The site on this DUF3783 domain-containing protein from Lachnoclostridium posed a problem of mixed chemistry. Its helices, strands and loops placed hydrophobic side chains and exposed backbone among both acidic and basic residues, so a binder had to cover nonpolar surface while accommodating charges of either sign. All structures and all effects on binding described here came from computational prediction, not from laboratory measurement.

Target sequence: MKKILLFQMDNPLKVKQAIATMRLRVESIPNEKFNITIDSLINGSKEEEAPYSGEIPQGSLLLMCGLNNTEIDQVLYRLRSQKITTTYKAVLTQTNQGWNALELYKEMEKERQEIEARKNN

Starting binder, a 123-residue nanobody: QVQLVESGGGLVQAGGSLRLSCAASGSSFSIGNMGWYRQAPGKERELVAAILRDGITFYADSVKGRFTISRDNAKNTVYLQMNSLKPEDTAVYYCNFVILRRTSPLVWFFDYWGKGTPVTVSS

Folding the sequences together gives this model.
């Protein structure tokens, strides 16, 4: 299933327009669903969790689901061409599909900090 | 580590043609994406053309039909054929090489840039 999930994007319509000809589903995930697993968000689970109302992690996220390397490259070049930026760009994996957005953000920030630490050494 | 060396820039009259070349050295050229960007004085750097590792191409609207990007993986070289040049095409042209790395969950883009080759199109 090929989807792009957007978290905390200021202008999701601009993203959809930039990649419109790729025929990918683009869905914005509201903050109250940050406690729902990524797998459940993709599959349209009807199971209702209580809306999430805790702390919201910082930064925008573009999550690419089921795209091959060619499609990932095209998405990124189309966004770059339209000057659309995000804090995080990630791909769905077997490991992270069982995470919710909160867990995903924690791991993304951990990786970002490790890479930043290399730059300072 | 990738090093990029551009050539082919210069001065040309409007309506003329130039061919830019960018030779890449280092590992993994065939797994990267190549592009040309340009920056005119006082303006932001903008994408002109890109050619992805699978051969798919992208062009800025302002150059479609006039510019052609191509790559020769055996020579680790990307080319930009610029025809029907206009004074508005005057800029420094930069070669770009992008490697995509996945560190799960993140996708990282490592950009490598050439030093640039100036192009001036006189009326």
């Amino acid at each position: 299933m090929k989807k792009i999930l957007l978290f905390q994007m200021d202008n999701p319509l601009k993203v959809k327009q930039a990649i419109a000809t790729m025929r990918l589903r683009v869905e914005s995930i509201p903050n109250e669903k940050f406690n729902i697993t990524i797998d459940s968000l993709i599959n349209g689970s009807k199971e209702e969790e209580a809306p999430y109302s805790g702390e919201i992690p910082q930064g925008s996220l573009l999550l690419m689901c089921g795209l091959n390397n060619t499609e990932i490259d095209q998405v990124l070049y189309r966004l770059r061409s339209q000057k659309i930026t995000t804090t995080y760009k990630a791909v769905l994996t077997q490991t992270n599909q069982g995470w919710n957005a909160l867990e995903l953000y924690k791991e993304m920030e951990k990786e970002r900090q490790e890479i930043e630490a290399r730059k300072n050494n | 580590q990738v090093q990029l060396v551009e050539s082919g820039g210069g001065l040309v009259q409007a309506g003329g043609s130039l061919r830019l070349s960018c030779a890449a050295s280092g590992s993994s050229f065939s797994i990267g994406n190549m592009g040309w960007y340009r920056q005119a004085p006082g303006k932001e750097r903008e994408l002109v053309a890109a050619i992805l590792r699978d051969g798919i191409t992208f062009y800025a609207d302002s150059v479609k039909g006039r510019f052609t990007i191509s790559r020769d993986n055996a020579k680790n070289t990307v080319y930009l054929q610029m025809n029907s040049l206009k004074p508005e095409d005057t800029a420094v042209y930069y070669c770009n090489f992008v490697i995509l790395r996945r560190t799960s969950p993140l996708v990282w883009f490592f950009d490598y840039w050439g030093k640039g080759t100036p192009v001036t199109v006189s009326s």

Residues were numbered sequentially along each chain, not by an antibody convention. Each trial edited the baseline, meaning the best design up to that point, and was compared with it.

Trial 1 made the edit V107A in CDR3, where the valine had lain against target K89, A90 and V91 and shared a backbone hydrogen bond with K89. The predicted affinity conferred by V107A exceeded that of the baseline, and the edit was kept. The alanine touched only V91. Elsewhere, binder F58 reached target R78 and the backbone of binder P105 bonded to target N96, while binder F109 lost contact with K89. The loop may have settled differently, since the local contacts did not explain the gain.

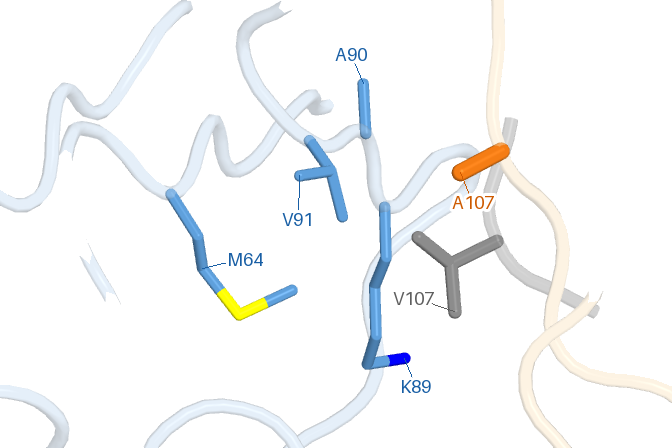
V107A beside target M64, K89, A90 and V91, with the old side chain in gray, the new one in orange and target residues in blue. Dashes in these pictures mark polar contacts in a single prediction; the text counts only contacts that most of the models share.

Trial 2 combined F58N in CDR2 with P105R in CDR3. The phenylalanine had rested on target Y77 and R78; the proline had touched target T95 and W99, with backbone hydrogen bonds to target T93 and N96. Together the edits strengthened predicted binding, and both were carried forward. N58 retained Y77, and R105 preserved the proline's contacts while adding a salt bridge to target E107. In the framework, binder Y37 met target R80 and binder E44 paired with target K83. Neither edit could be credited individually.

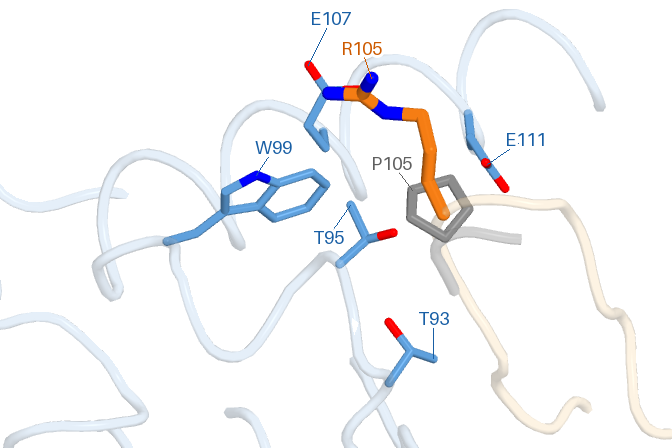
P105R with target T93, T95, W99, E107 and E111.

Trial 3 tested L52I in CDR2, where the leucine had covered D73, Q74 and Y77 on a target helix. Modelled binding of the variant showed a loss relative to the baseline. Isoleucine reached only D73. Although the two residues are isomers, branching closer to the backbone probably gave the wrong shape to span this patch.

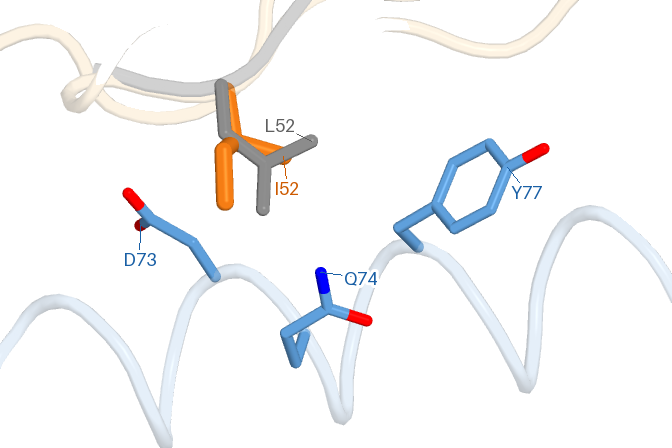
L52I with target D73, Q74 and Y77.

Trial 4 introduced A107L, replacing an alanine that shared a backbone hydrogen bond with target V91. The computed affinity roughly equalled that of the baseline, which was retained. Leucine only grazed target K89 and V91, suggesting that extra bulk found little to bury. Its tolerance also argued against small size alone as the explanation for trial 1.

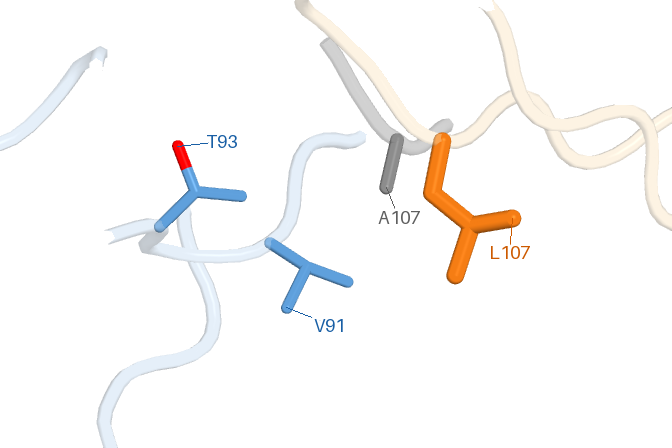
A107L with target V91 and T93.

Trial 5 made the CDR3 edit T103R at a threonine that had hydrogen-bonded to target E111. The edit weakened predicted binding. Arginine formed salt bridges with target E111 and E114 but came near the like charge of target R118, and binder R105 lost its pairing with target E107. The new ion pairs apparently did not compensate for replacing a compact, polar residue in this mixed-charge region.

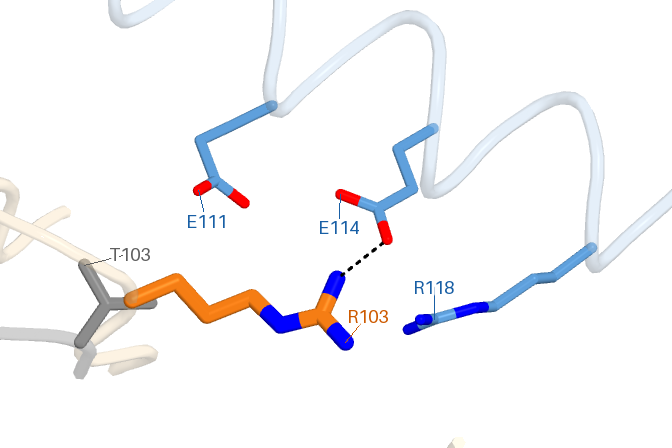
T103R with target E111, E114 and R118.

Trial 6 tested N33H in CDR1, where the asparagine had touched target D73 and hydrogen-bonded to its backbone. When binding was modelled, the result was a loss against the baseline. Histidine lay against target L76 and Y77 instead, and binder F109 lost side-chain contact with target K89. The ring's new contacts seemed a poor exchange for a well-placed hydrogen bond.

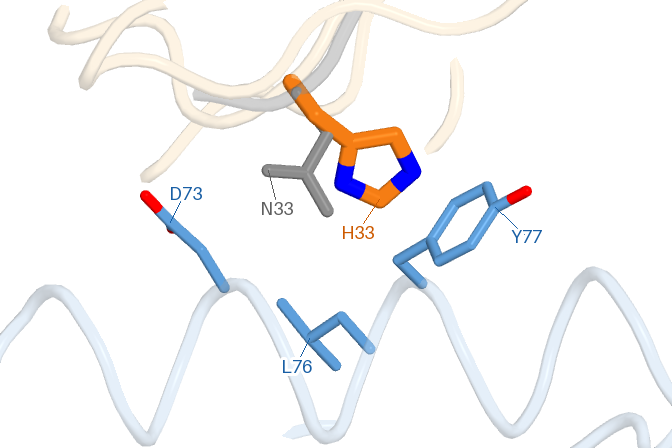
N33H with target D73, L76 and Y77.

Trial 7 introduced F109E in CDR3. The phenylalanine had nestled among target M64, I72, L76, K89 and V91, with a backbone hydrogen bond to K89. The predicted affinity conferred by F109E trailed far behind that of the baseline. Glutamate touched L76 and formed a salt bridge with K89, but gave up M64, I72, V91 and the backbone bond. Binder D111 also lost its own salt bridge to K89. Placing a charge in a largely hydrophobic pocket, and leaving much of that pocket unfilled, was the likely cost.

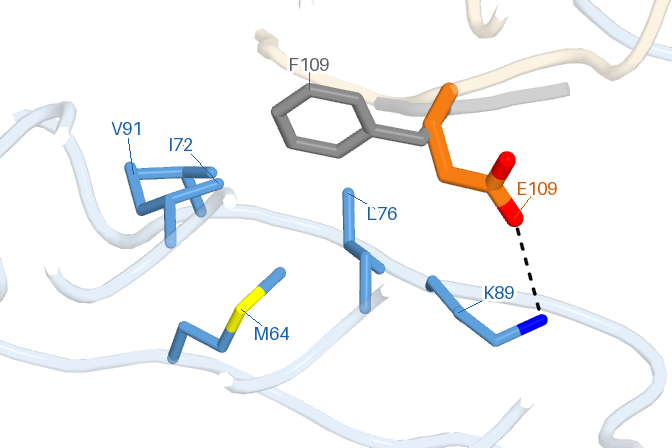
F109E with target M64, I72, L76, K89 and V91.

Trial 8 made the edit N33T, again replacing the asparagine bonded to the backbone of target D73. Its effect on computed binding was to weaken it. Threonine scarcely reached D73. Both a larger and a shorter polar residue had now lost the hydrogen bond, which suggested that the length and geometry of the asparagine amide mattered.

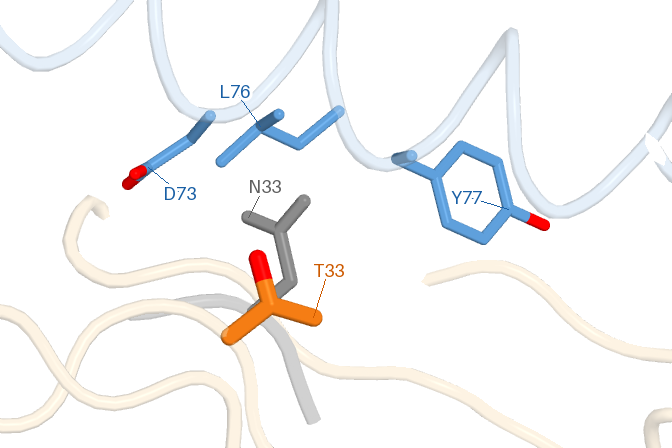
N33T with target D73, L76 and Y77.

Trial 9 tested R105S. The arginine had touched target T95 and W99, paired with target E107, and bonded through its backbone to target T93 and N96. Predicted binding of the variant was about on a par with the baseline, so arginine stayed. Serine kept everything except the salt bridge. That ion pair therefore appeared to contribute little, making it an unlikely explanation for trial 2.

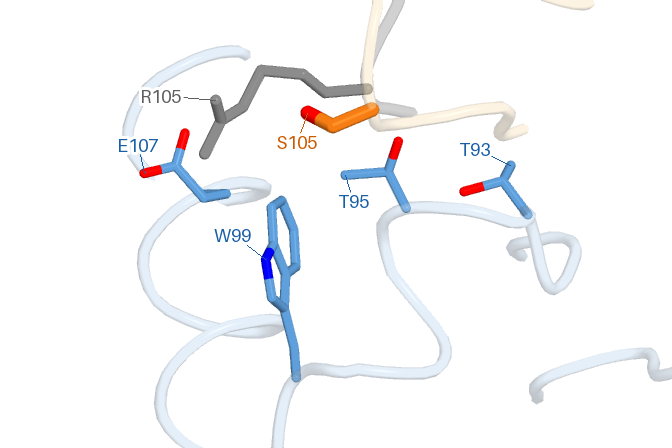
R105S with target T93, T95, W99 and E107.

Trial 10 introduced L52F at the leucine spanning target D73, Q74 and Y77. The expected affinity fell below that of the baseline. Phenylalanine held Q74 and Y77 but not D73, and neighbouring binder R53 lost its backbone hydrogen bond to D73. As with isoleucine, only part of the patch was covered, so shape seemed to matter beyond hydrophobicity.

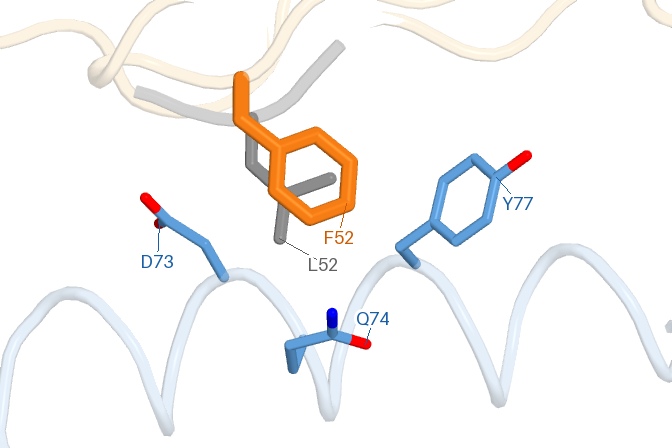
L52F with target D73, Q74 and Y77.

Trial 11 combined R105K and L106I in CDR3. The arginine had engaged target T93, T95, N96, W99 and E107, and the leucine had sat against target W99, E107, M108 and E111. The pair left predicted binding essentially as it was and was not adopted. Lysine kept the backbone bond to N96 and touched W99 and E107, but made no salt bridge and approached the like charge of target K110. Isoleucine lost only E111. Continued coverage of W99 and M108 may have sufficed.

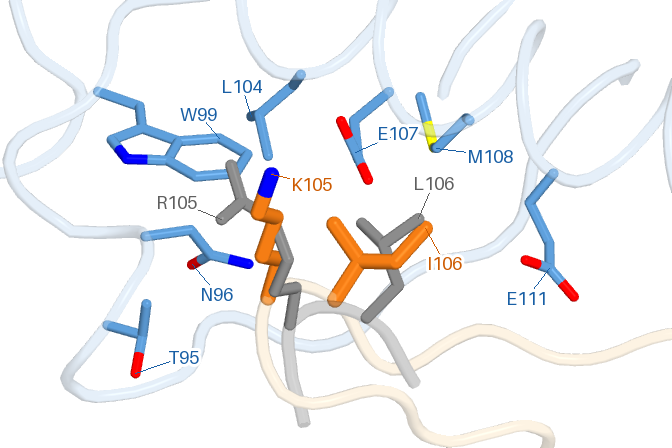
R105K and L106I with target T95, N96, W99, L104, E107, M108 and E111.

Trial 12 made the CDR3 edit V98E, at a valine that had only brushed target L76. Modelled binding showed a gain over the baseline, and the edit was carried forward. Glutamate lay against L76 and formed salt bridges with target R80 and K89, although binder F109 lost contact with target V91. The longer, acidic side chain probably helped by reaching a basic patch from a position that had contributed little. Unlike F109E, it did so without giving up a buried aromatic ring.

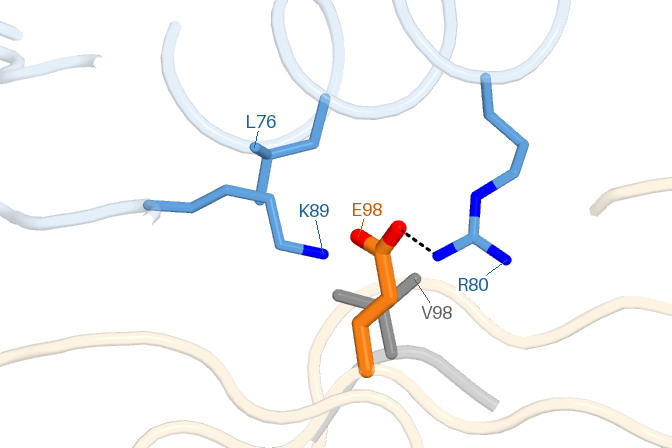
V98E with target L76, R80 and K89.

Trial 13 combined L106V with A107L. The leucine had contacted target W99, E107, M108 and E111, and the alanine had bonded to the backbone of target V91. The predicted affinity conferred by the pair was far below that of the baseline. V106 lost M108 and E111, while L107 kept the backbone bond and leaned on V91. Backbone bonds from binder S104 and R105 to target T95 and N96, respectively, disappeared. Because A107L alone had been neutral on an earlier baseline, suspicion fell on the shorter residue at 106 or on the combination, but L106V was not tested separately.

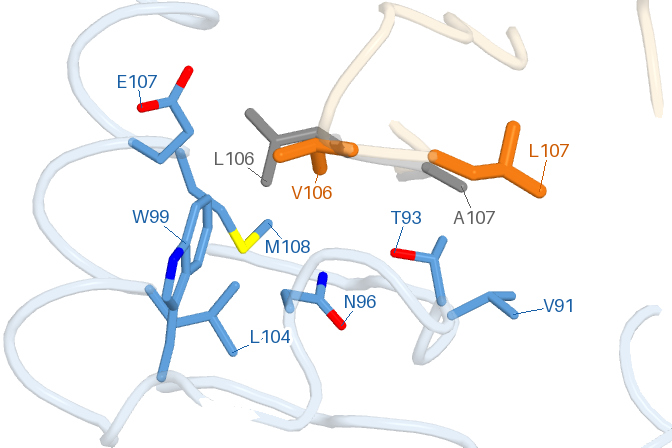
L106V and A107L with target V91, T93, N96, W99, L104, E107 and M108.

Trial 14 tested S104G in CDR3, where the serine had hydrogen-bonded to target T95 through its backbone. The edit left computed binding about the same, and serine was retained. Glycine made the same bond, so the side chain appeared dispensable.

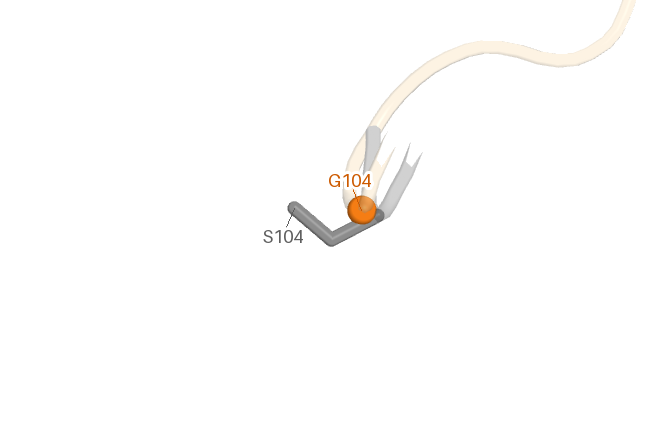
S104G, with no target residue close enough to be drawn.

Trial 15 introduced N58Y at the asparagine resting on target Y77. The variant's predicted binding was level with that of the baseline, which stayed in place. Tyrosine kept Y77 and added a hydrogen bond to target Q74. That bond may have gained little over the hydrogen bonds both groups could make with water.

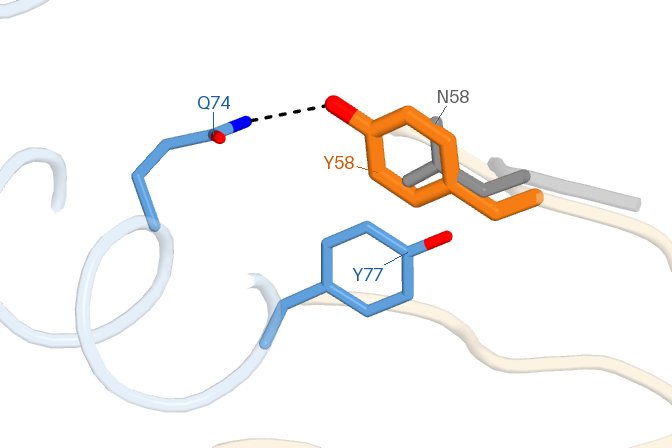
N58Y with target Q74 and Y77.

Trial 16 combined N58W with R105Y. The asparagine had touched target Y77, and the arginine had engaged target T93, T95, N96, W99 and E107. The modelled affinity trailed that of the baseline by a wide margin. Tryptophan added a hydrogen bond to Y77, while tyrosine kept the backbone bonds and W99 but lost T95 and E107. Nearby, binder L106 lost target W99 and E111, and binder W108 lost its hydrogen bond to E111. A disturbed fit of CDR3 was a plausible cause, though it could not be assigned to either edit.

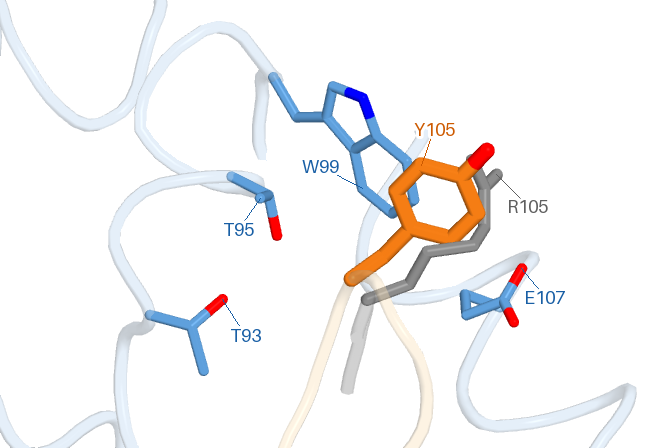
R105Y with target T93, T95, W99 and E107.

Trial 17 made the edit T103V, at a threonine that in this baseline was only in marginal contact with target E111. The edit weakened predicted binding. Valine pressed against E111, but the backbone bonds from binder S104 and R105 to target T93, T95 and N96 were lost. As arginine had also fared worse here, threonine's combination of small size and a hydroxyl may have supported the loop's conformation.

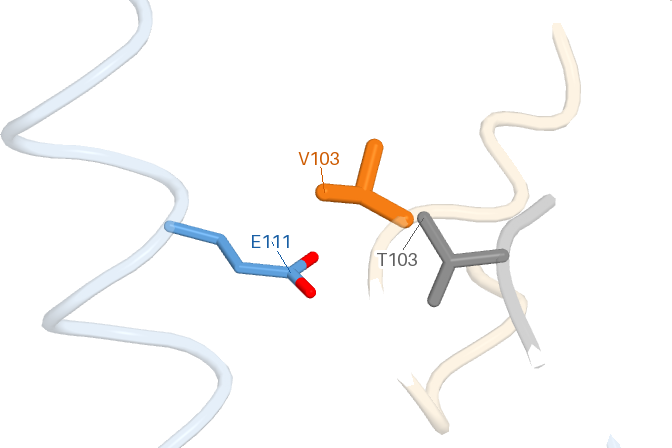
T103V with target E111.

The best design overall was that of trial 12, carrying F58N, V98E, P105R and V107A. Its predicted binding was far better than that of the starting nanobody, and its interface was modelled with confidence.

Final sequence: QVQLVESGGGLVQAGGSLRLSCAASGSSFSIGNMGWYRQAPGKERELVAAILRDGITNYADSVKGRFTISRDNAKNTVYLQMNSLKPEDTAVYYCNFEILRRTSRLAWFFDYWGKGTPVTVSS

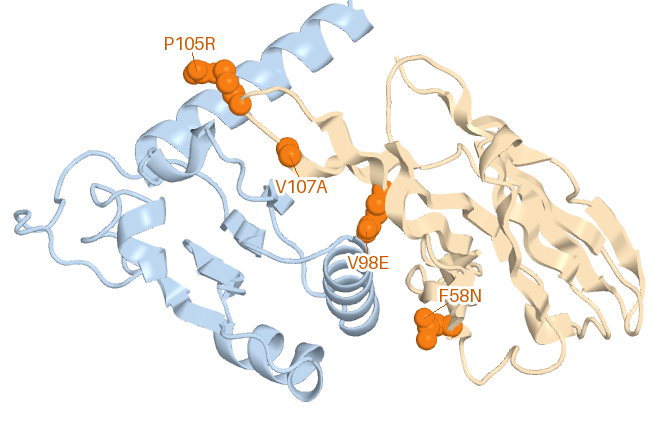
The final complex, with the target in pale blue, the binder in pale orange and the side chains that differ from the start as orange spheres.

Overall, the predictions favored a CDR3 that lay along the target's K89–V91 strand and the loop beyond it, making backbone hydrogen bonds. They favored a large hydrophobic residue, phenylalanine, at binder 109 for the pocket around target M64, I72 and L76, and glutamate at binder 98 facing target R80 and K89. Leucine at binder 106, or isoleucine in the one pairing tried, covered target W99 and M108. Binder W108 and D111 also made extensive contacts but were never varied. Along the target helix bearing D73 and Y77, asparagine at binder 33 and leucine at 52 were preferred, as was threonine at 103 near target E111. Binder positions 58, 104, 105 and 107 tolerated some substitutions, and alanine outperformed valine at 107.

The predictions disfavored a charge at binder 109, reshaping 33 or 52, arginine or valine at 103, and the pairs L106V with A107L and N58W with R105Y. A new salt bridge was not enough in itself: added charge was favored where it met opposite charges and displaced no important interaction.